# Reading a nanobody interface on an Hpt domain

The target is an Hpt domain-containing protein from Desulfobulbus sp., possibly just one domain of it. The binder is a 120-residue nanobody.

Target sequence: MKGQTYRQTIRDHLASAYLLTEEKIDAVLPAFLDTLLAHMLRLEKNLADNDLEQLAKSGHVLKGALLNLGLHELADMAHAIEQCCATPATVPELPQQVSRLRTEIASFTRQAPRRTKQR

Starting binder: DVQLVESGGGLVQAGGSLGLSCAASGTTSRILYMGWYRQAPGKQREMVATSTNNGNTRYADSAKGRFTISRDNAKNTVYLQMNSLKPEDTAVYYCNYIVPVRFFRLAEYWGQGTQVTVSS

Here is the predicted structure of the unmutated complex.
């Protein structure tokens, strides 16, 4: 699953950047994931409000957050959103670009309990 | 900016008890990890007891049943109650805090250490 790969990438990054034990990574990781999700939700709110200036700013913040978690591919997606805000001809692409990023971030930040198939 | 204020430590006879505390001061309200470590002369620093923001606690085997970690989140303070002390518990005891800082980064702080000496 992509979500498991993203979580492992973050864990490897934190271990390398801070020389933390697995226990310390487990202690800090939930706070970072909660904060990342909050930034993602802010990005979506700015899109819904049609506030391109704030959308670009929140895209920039989210890009930095993703880089500091070692998630370079997702940071590229946030950067593309930022660039779309600056390029009027590409503004209609923003809903799809934001939705794609949301899907990737949701895969590792919010997980409902898995349910066994019942059919 | 977080500053650690340790109190406790001292000389106690074997079988005795001692309480340590470590308070974090500053503006942070989220200390993600609080722990007690100790280092005896010539040995590596070792974990004694840890407490995370979600309430999990862990103890080294040498501390289980004798030591109790607790925390007061309102005061950002961690405590270590040490009972049934043995000469082997003689060490410098350190508190260890991990806090989030801006831009999804972490800061790890260590106290200056407090000497615990257990005489036979």
């Amino acid at each position: 699953m992509k979500g498991q790969t993203y979580r492992q990438t973050i864990r490897d990054h934190l271990a390398s950047a801070y020389l933390l034990t697995e226990e310390k990574i487990d202690a800090v990781l939930p706070a970072f994931l909660d904060t990342l999700l909050a930034h993602m939700l802010r990005l979506e709110k700015n899109l819904a409000d049609n506030d391109l200036e704030q959308l670009a700013k929140s895209g920039h913040v989210l890009k930095g957050a993703l880089l500091n978690l070692g998630l370079h591919e997702l940071a590229d997606m946030a950067h593309a959103i930022e660039q779309c805000c600056a390029t009027p001809a590409t503004v209609p692409e923003l809903p799809q670009q934001v939705s794609r990023l949301r899907t990737e971030i949701a895969s590792f930040t919010r997980q409902a309990p898995r349910r066994t198939k019942q059919r | 900016d977080v500053q650690l204020v340790e109190s406790g430590g001292g000389l106690v006879q074997a079988g005795g008890s001692l309480g340590l505390s470590c308070a974090a001061s500053g503006t942070t309200s989220r200390i993600l990890y609080m722990g007690w470590y100790r280092q005896a002369p010539g040995k590596q620093r070792e974990m004694v007891a840890t407490s995370t923001n979600n309430g999990n606690t862990r103890y080294a085997d040498s501390a289980k049943g004798r030591f109790t970690i607790s925390r007061d989140n309102a005061k950002n303070t961690v405590y270590l109650q040490m009972n049934s002390l043995k000469p082997e518990d003689t060490a410098v005891y350190y508190c260890n805090y991990i806090v989030p800082v801006r831009f999804f980064r972490l800061a790890e702080y260590w106290g200056q250490g407090t000497q615990v000496t257990v005489s036979s």

The site is mostly helical. It includes the target's charged Glu23 and Lys24, nonpolar Val28 and Phe32, and polar Tyr18, Thr35 and Asn68. Numbering runs sequentially along each chain rather than following an antibody scheme.

All structures and outcomes here are model predictions, untested by experiment. Each design is built from and compared with the reference, the best binder so far.

## 1. p.Tyr33Glu

Problem: Would p.Tyr33Glu hurt how this binder sticks to the target?

Solution: Yes, it is predicted to hurt badly. In CDR1, Tyr33 rests against the target's Glu23, Lys24 and Ala27. The glutamate variant cannot be placed reliably, so its contacts are unknown. Losing the ring and bringing negative charge near Glu23 may both matter. The starting binder remains the reference.

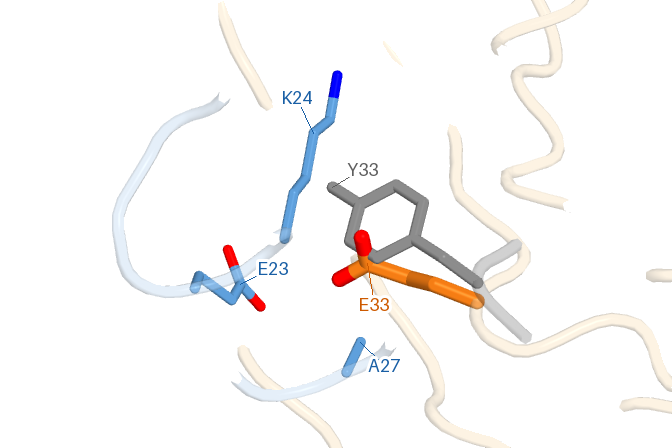
The p.Tyr33Glu variant is overlaid on the earlier pose, with the old side chain gray, the new one orange and target Glu23, Lys24 and Ala27 blue. Throughout, dashed lines are the polar contacts of just the one model drawn; some don't hold up in repeat predictions, and the text doesn't count them.

## 2. p.Leu106Pro

Problem: Does p.Leu106Pro make this binder stickier?

Solution: Yes, the prediction is stickier. In CDR3, Leu106 touches the target's Tyr18, Val28 and Phe32, with a backbone hydrogen bond to Tyr18. Proline, lacking an amide hydrogen, gives up that bond and Val28 but adds the target's Leu14 and Leu20. Other contacts shift too, including a new backbone bond from binder Arg102 to target Asn68. The ring may suit this particular loop shape. This design becomes the reference.

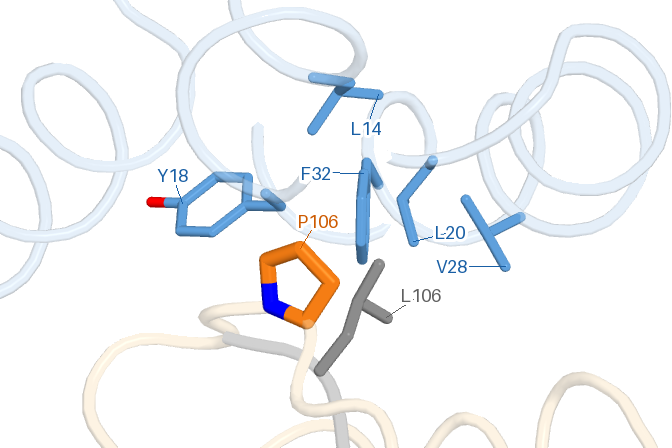
The p.Leu106Pro substitution is shown with target Leu14, Tyr18, Leu20, Val28 and Phe32.

## 3. p.Phe103Ile + p.Phe104Tyr

Problem: How would p.Phe103Ile + p.Phe104Tyr change engagement with the target?

Solution: They are predicted to weaken it. In CDR3, Phe103 lies on the target's His60, Val61 and Gly64 and bonds through its backbone to Asn68; isoleucine holds no lasting contact. Tyr104 keeps the target's Phe32 and Thr35, adds Ala65 and Asn68, and hydrogen-bonds to His39. Binder Arg102 and Arg105 both lose Asn68. The losses plausibly outweigh the gains, though neither substitution is tested alone.

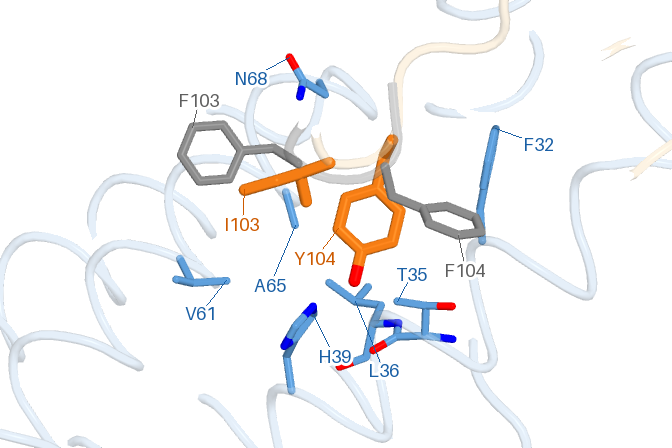
The pair p.Phe103Ile + p.Phe104Tyr appears near target Phe32, Thr35, His39, Val61 and Asn68.

## 4. p.Val101Leu + p.Phe104Leu

Problem: Would p.Val101Leu + p.Phe104Leu give a stronger or a weaker candidate?

Solution: Stronger, by prediction. CDR3 position 101 makes no persistent target contact with either residue. Leu104 retains phenylalanine's contacts with the target's Phe32 and Thr35 and adds Leu36 and Ala65, while binder Arg102 loses its bond to target Asn68. A smaller, flexible side chain may fit this greasy patch better, but the credit belongs to the pair. Both enter the reference.

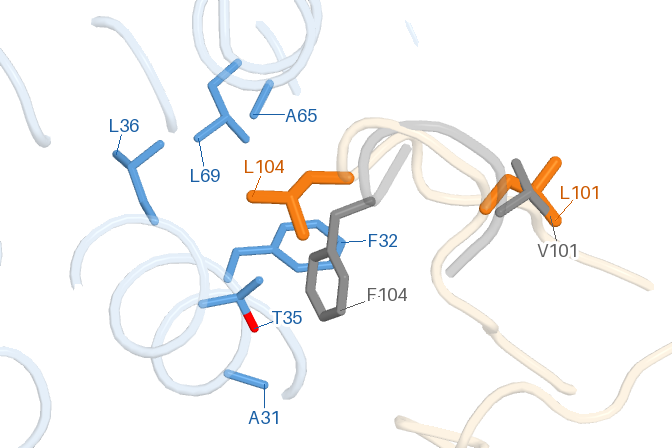
The pair p.Val101Leu + p.Phe104Leu appears with target Phe32, Thr35, Leu36, Ala65 and Leu69.

## 5. p.Arg105Ser

Problem: Would p.Arg105Ser hurt binding?

Solution: Yes, it is expected to. Arg105 in CDR3 lies against the target's Tyr18 and Asn68, whereas serine only grazes them. It is probably too short to cover that surface.

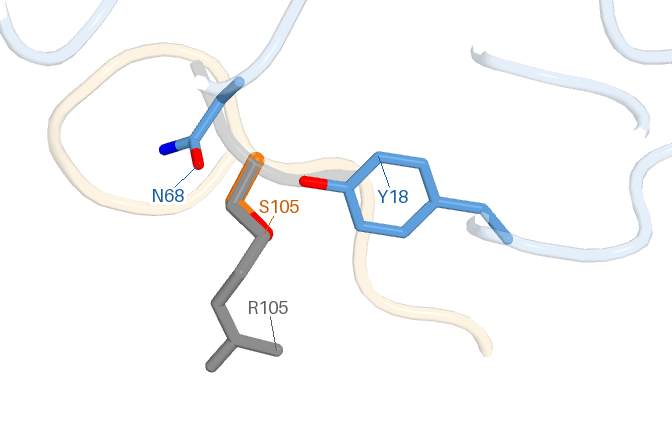
The p.Arg105Ser substitution is drawn beside target Tyr18 and Asn68.

## 6. p.Asn96Phe

Problem: Does p.Asn96Phe make the binder stickier?

Solution: No, it is modelled as less sticky. At the base of CDR3, Asn96 hydrogen-bonds to the target's Lys24. Phenylalanine cannot replace that bond and finds no stable contact. Nearby interactions rearrange, with binder Leu32 leaving target Ala31, suggesting a poor fit for the bulky ring.

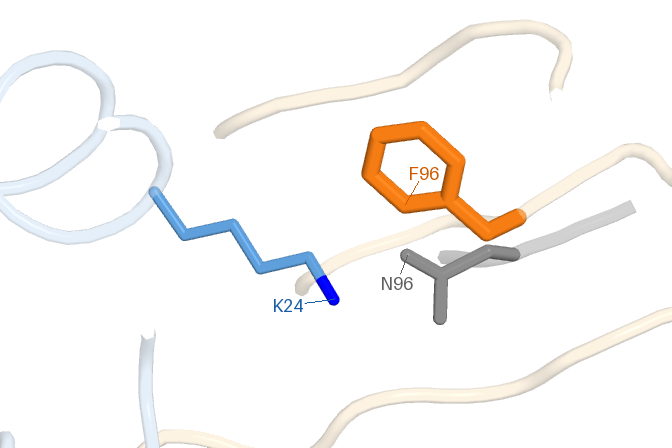
The p.Asn96Phe substitution is shown near target Lys24.

## 7. p.Arg58Ile + p.Phe103Leu

Problem: How would p.Arg58Ile + p.Phe103Leu change engagement?

Solution: The model says they weaken it. In CDR2, Ile58 still touches the target's Glu23 but cannot form arginine's salt bridge. Leu103 preserves contact with the target's Val61 and Gly64 and the backbone bond to Asn68. Losing the charge, the aromatic ring or both could be responsible.

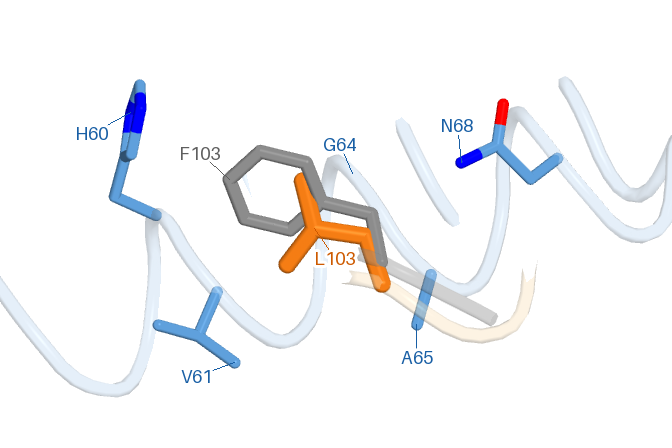
The p.Phe103Leu substitution is shown against target His60, Val61, Gly64 and Asn68.

## 8. p.Asn96Glu + p.Arg105Leu

Problem: Is p.Asn96Glu + p.Arg105Leu a stronger or a weaker candidate?

Solution: Much weaker, in the prediction. Glu96 turns the hydrogen bond with the target's Lys24 into a salt bridge. Leu105 keeps the target's Tyr18 but loses Asn68, and binder Pro106 leaves target Leu14. These changes do not readily explain so large a drop, but a new salt bridge clearly guarantees nothing.

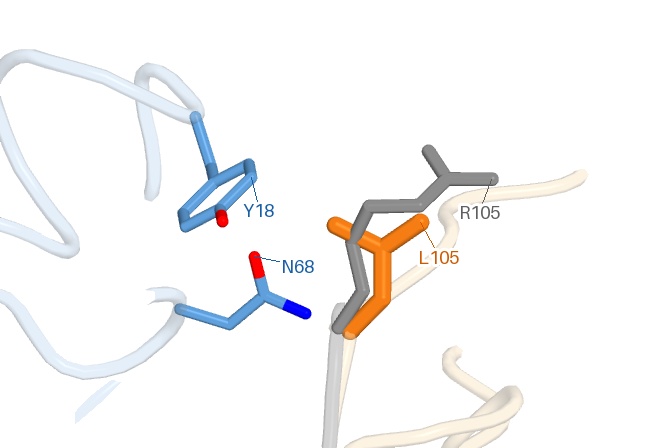
The p.Arg105Leu substitution appears beside target Tyr18 and Asn68.

## 9. p.Thr52Ser

Problem: Would p.Thr52Ser hurt how the binder sticks?

Solution: No, no real effect is predicted. Both residues at this CDR2 position touch the target's Ala27, so threonine's methyl group seems dispensable. The reference keeps threonine.

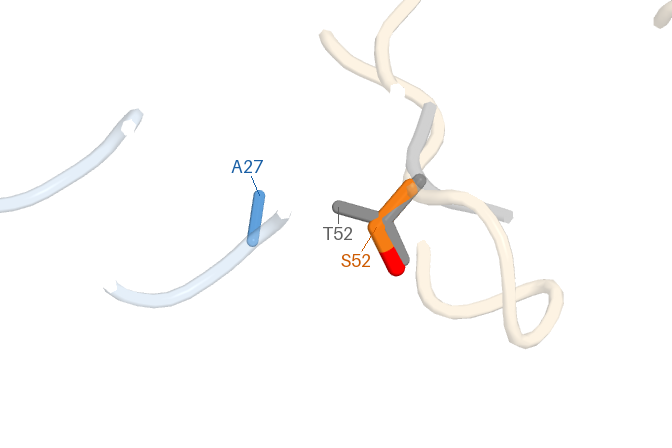
The p.Thr52Ser substitution is drawn next to target Ala27.

## 10. p.Pro106Leu

Problem: Does p.Pro106Leu make the binder stickier?

Solution: No, it is computed to be about equally sticky. Leucine regains the backbone bond to the target's Tyr18 and keeps Phe32, but surrenders Leu14 and Leu20. With positions 101 and 104 now changed, proline's earlier advantage is no longer evident, so it may depend on the surrounding loop. Proline stays.

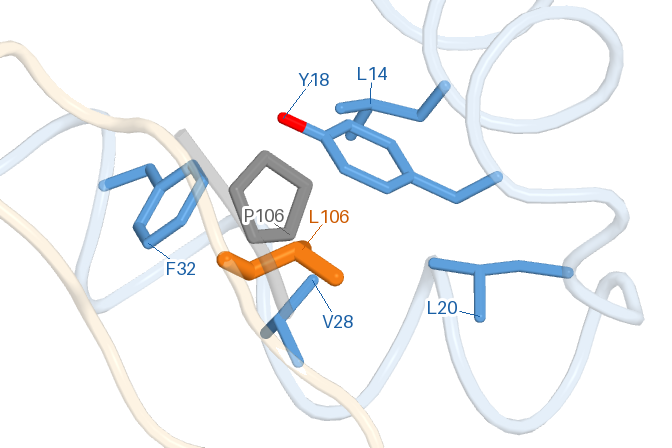
The p.Pro106Leu substitution is shown among target Leu14, Tyr18, Leu20, Val28 and Phe32.

## 11. p.Glu108Asp

Problem: How would p.Glu108Asp change engagement?

Solution: It leaves predicted engagement essentially unchanged. The shorter acid at this CDR3 position keeps the salt bridge to the target's Lys24, suggesting that either length serves. Glutamate is retained.

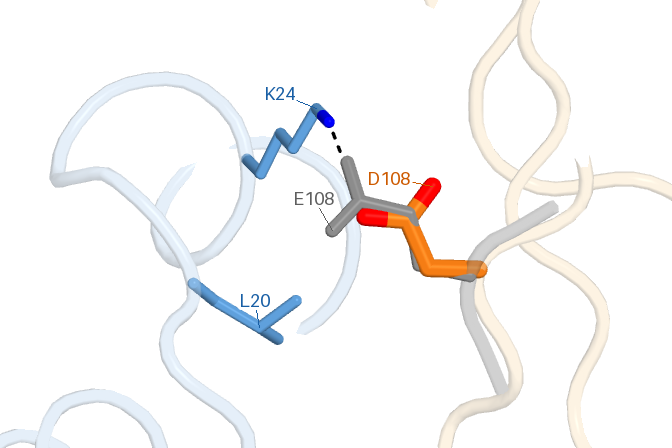
The p.Glu108Asp substitution appears with target Leu20 and Lys24.

## 12. p.Arg102Lys

Problem: Would p.Arg102Lys be a stronger or a weaker candidate?

Solution: Neither; the model finds it equivalent. Both basic residues at this CDR3 position merely brush the target's Asn68, so little is at stake. Arginine stays.

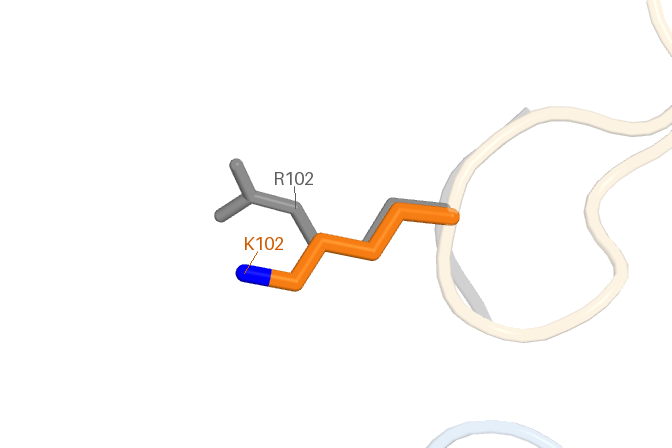
The p.Arg102Lys substitution is shown with no target residue close enough to draw.

## 13. p.Arg105Phe

Problem: Would p.Arg105Phe hurt binding?

Solution: No, the prediction barely moves. Phenylalanine keeps the target's Tyr18 and lets go of Asn68, while binder Pro106 loses target Leu14. Set beside serine, this suggests that covering Tyr18 matters more than positive charge. The reference is unchanged.

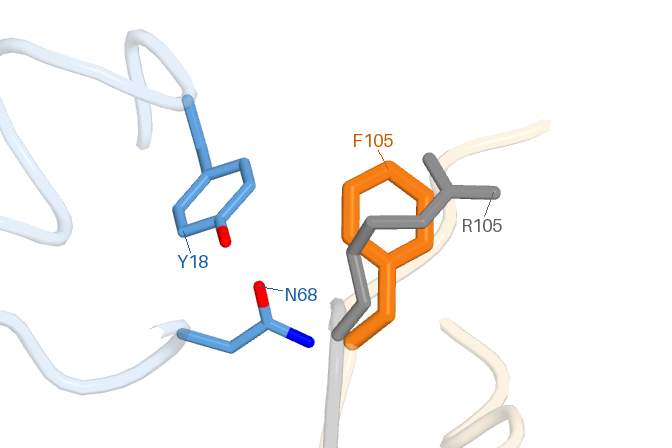
The p.Arg105Phe substitution is drawn near target Tyr18 and Asn68.

## 14. p.Pro100Met

Problem: Does p.Pro100Met make the binder stickier?

Solution: Yes, it is modelled as stickier. In CDR3, Pro100 touches the target's Phe32; methionine also reaches Ala31 and Thr35, probably because its long, flexible side chain can lie along the helix. Binder Arg30 gains a hydrogen bond to target Thr35, framework Tyr37 meets target Lys24, and binder Glu108 replaces Pro106 against target Leu20. Binder Thr50 loses its bond to target Glu23. This design becomes the reference.

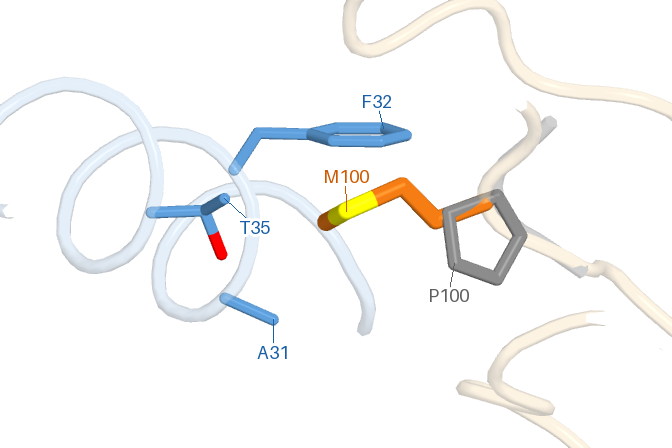
The p.Pro100Met substitution is shown against target Ala31, Phe32 and Thr35.

## 15. p.Arg30Lys + p.Arg58Lys

Problem: How would p.Arg30Lys + p.Arg58Lys change engagement?

Solution: Computed engagement stays about the same. In CDR1, Lys30 only skims the target's Thr35, losing arginine's hydrogen bond, while Lys58 keeps the salt bridge to target Glu23. The Thr35 bond therefore looks optional. Neither substitution is carried forward.

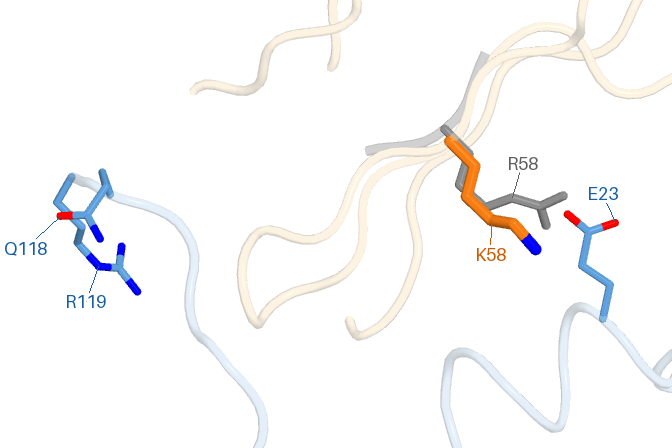
The p.Arg58Lys substitution appears with target Glu23, Gln118 and Arg119.

## 16. p.Asn56Ser + p.Phe103Tyr

Problem: Is p.Asn56Ser + p.Phe103Tyr a stronger or a weaker candidate?

Solution: Neither, as predicted here. CDR2 position 56 has no consistent target contact before or after. Tyr103 preserves the contacts with the target's His60, Val61 and Gly64 and the backbone bond to Asn68. A flat ring seems to suit the surface that glycine leaves open. The reference stands.

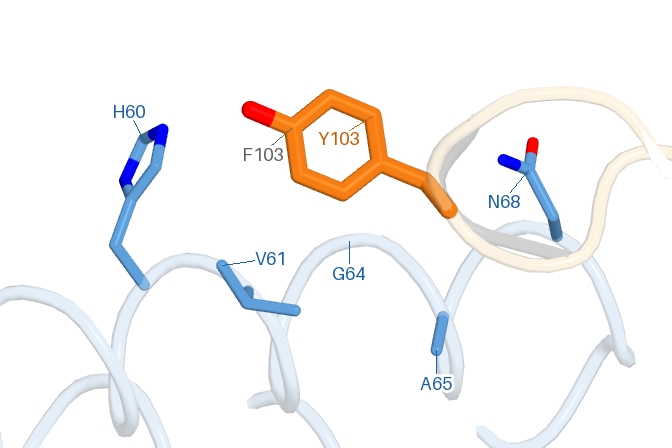
The p.Phe103Tyr substitution is shown over target His60, Val61, Gly64 and Asn68.

## 17. p.Asn96Gln

Problem: Would p.Asn96Gln hurt how the binder sticks?

Solution: Yes, it is predicted to hurt. Glutamine still hydrogen-bonds to the target's Lys24, but binder Tyr37 loses that lysine and binder Leu104 loses target Phe32, although Pro106 regains target Leu20. The extra length may displace neighbours, consistent with every larger residue tried here.

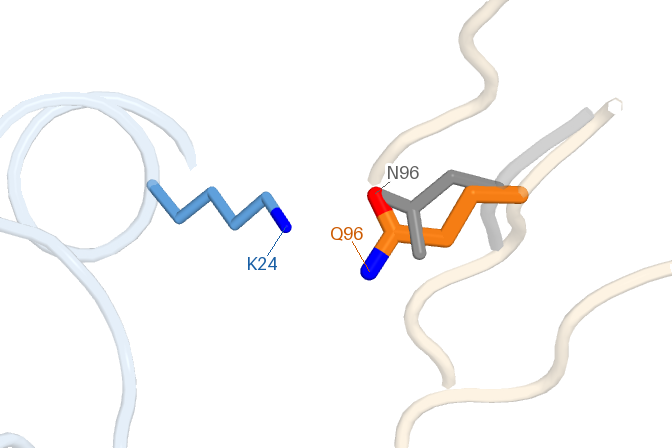
The p.Asn96Gln substitution is drawn beside target Lys24.

## 18. p.Arg58Lys

Problem: Does p.Arg58Lys make the binder stickier?

Solution: No, it is expected to be about equally sticky. This time lysine holds no steady contact, losing the salt bridge to the target's Glu23. Since design 15 keeps the bridge with a similar outcome, that pairing appears inessential. Arginine stays.

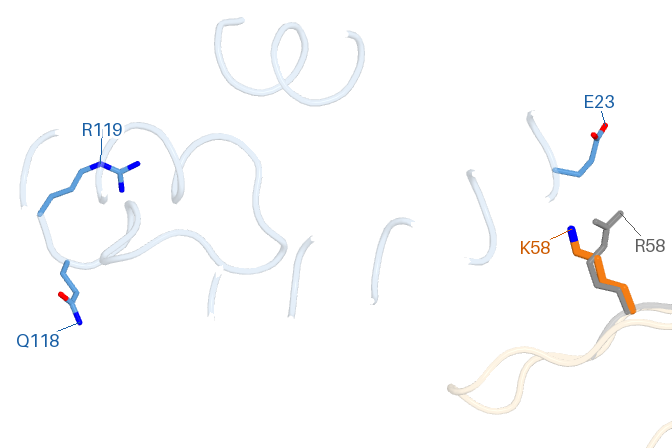
The p.Arg58Lys substitution is shown with target Glu23, Gln118 and Arg119.

## What the predictions favor

Design 14 is the best overall, carrying p.Pro100Met + p.Val101Leu + p.Phe104Leu + p.Leu106Pro. It is predicted to bind far better than the starting binder, with a confidently modelled interface.

Final binder: DVQLVESGGGLVQAGGSLGLSCAASGTTSRILYMGWYRQAPGKQREMVATSTNNGNTRYADSAKGRFTISRDNAKNTVYLQMNSLKPEDTAVYYCNYIVMLRFLRPAEYWGQGTQVTVSS

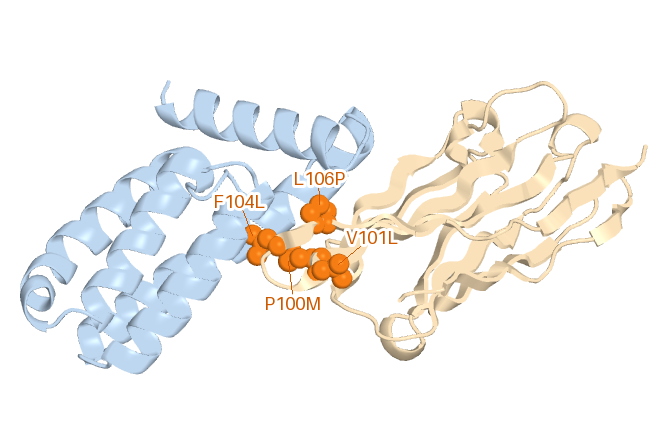
The final complex shows the target in pale blue, the binder in pale orange and side chains that differ from the start as orange spheres.

The predictions favor a CDR3 that spreads nonpolar side chains around the target's Phe32: methionine at 100, leucine at 104 (introduced alongside Leu101), and proline or leucine at 106. They also favor an aromatic ring at binder position 103, over target Val61 and Gly64, and a large residue at 105, arginine or phenylalanine, against target Tyr18.

Around the target's Lys24, they favor Tyr33, the compact Asn96 and an acid at 108. Conservative substitutions are tolerated at binder positions 30, 52, 56, 58 and 102. The changes to avoid are glutamate at 33, serine at 105, larger residues at 96, and the tested pairs that remove the ring at 103.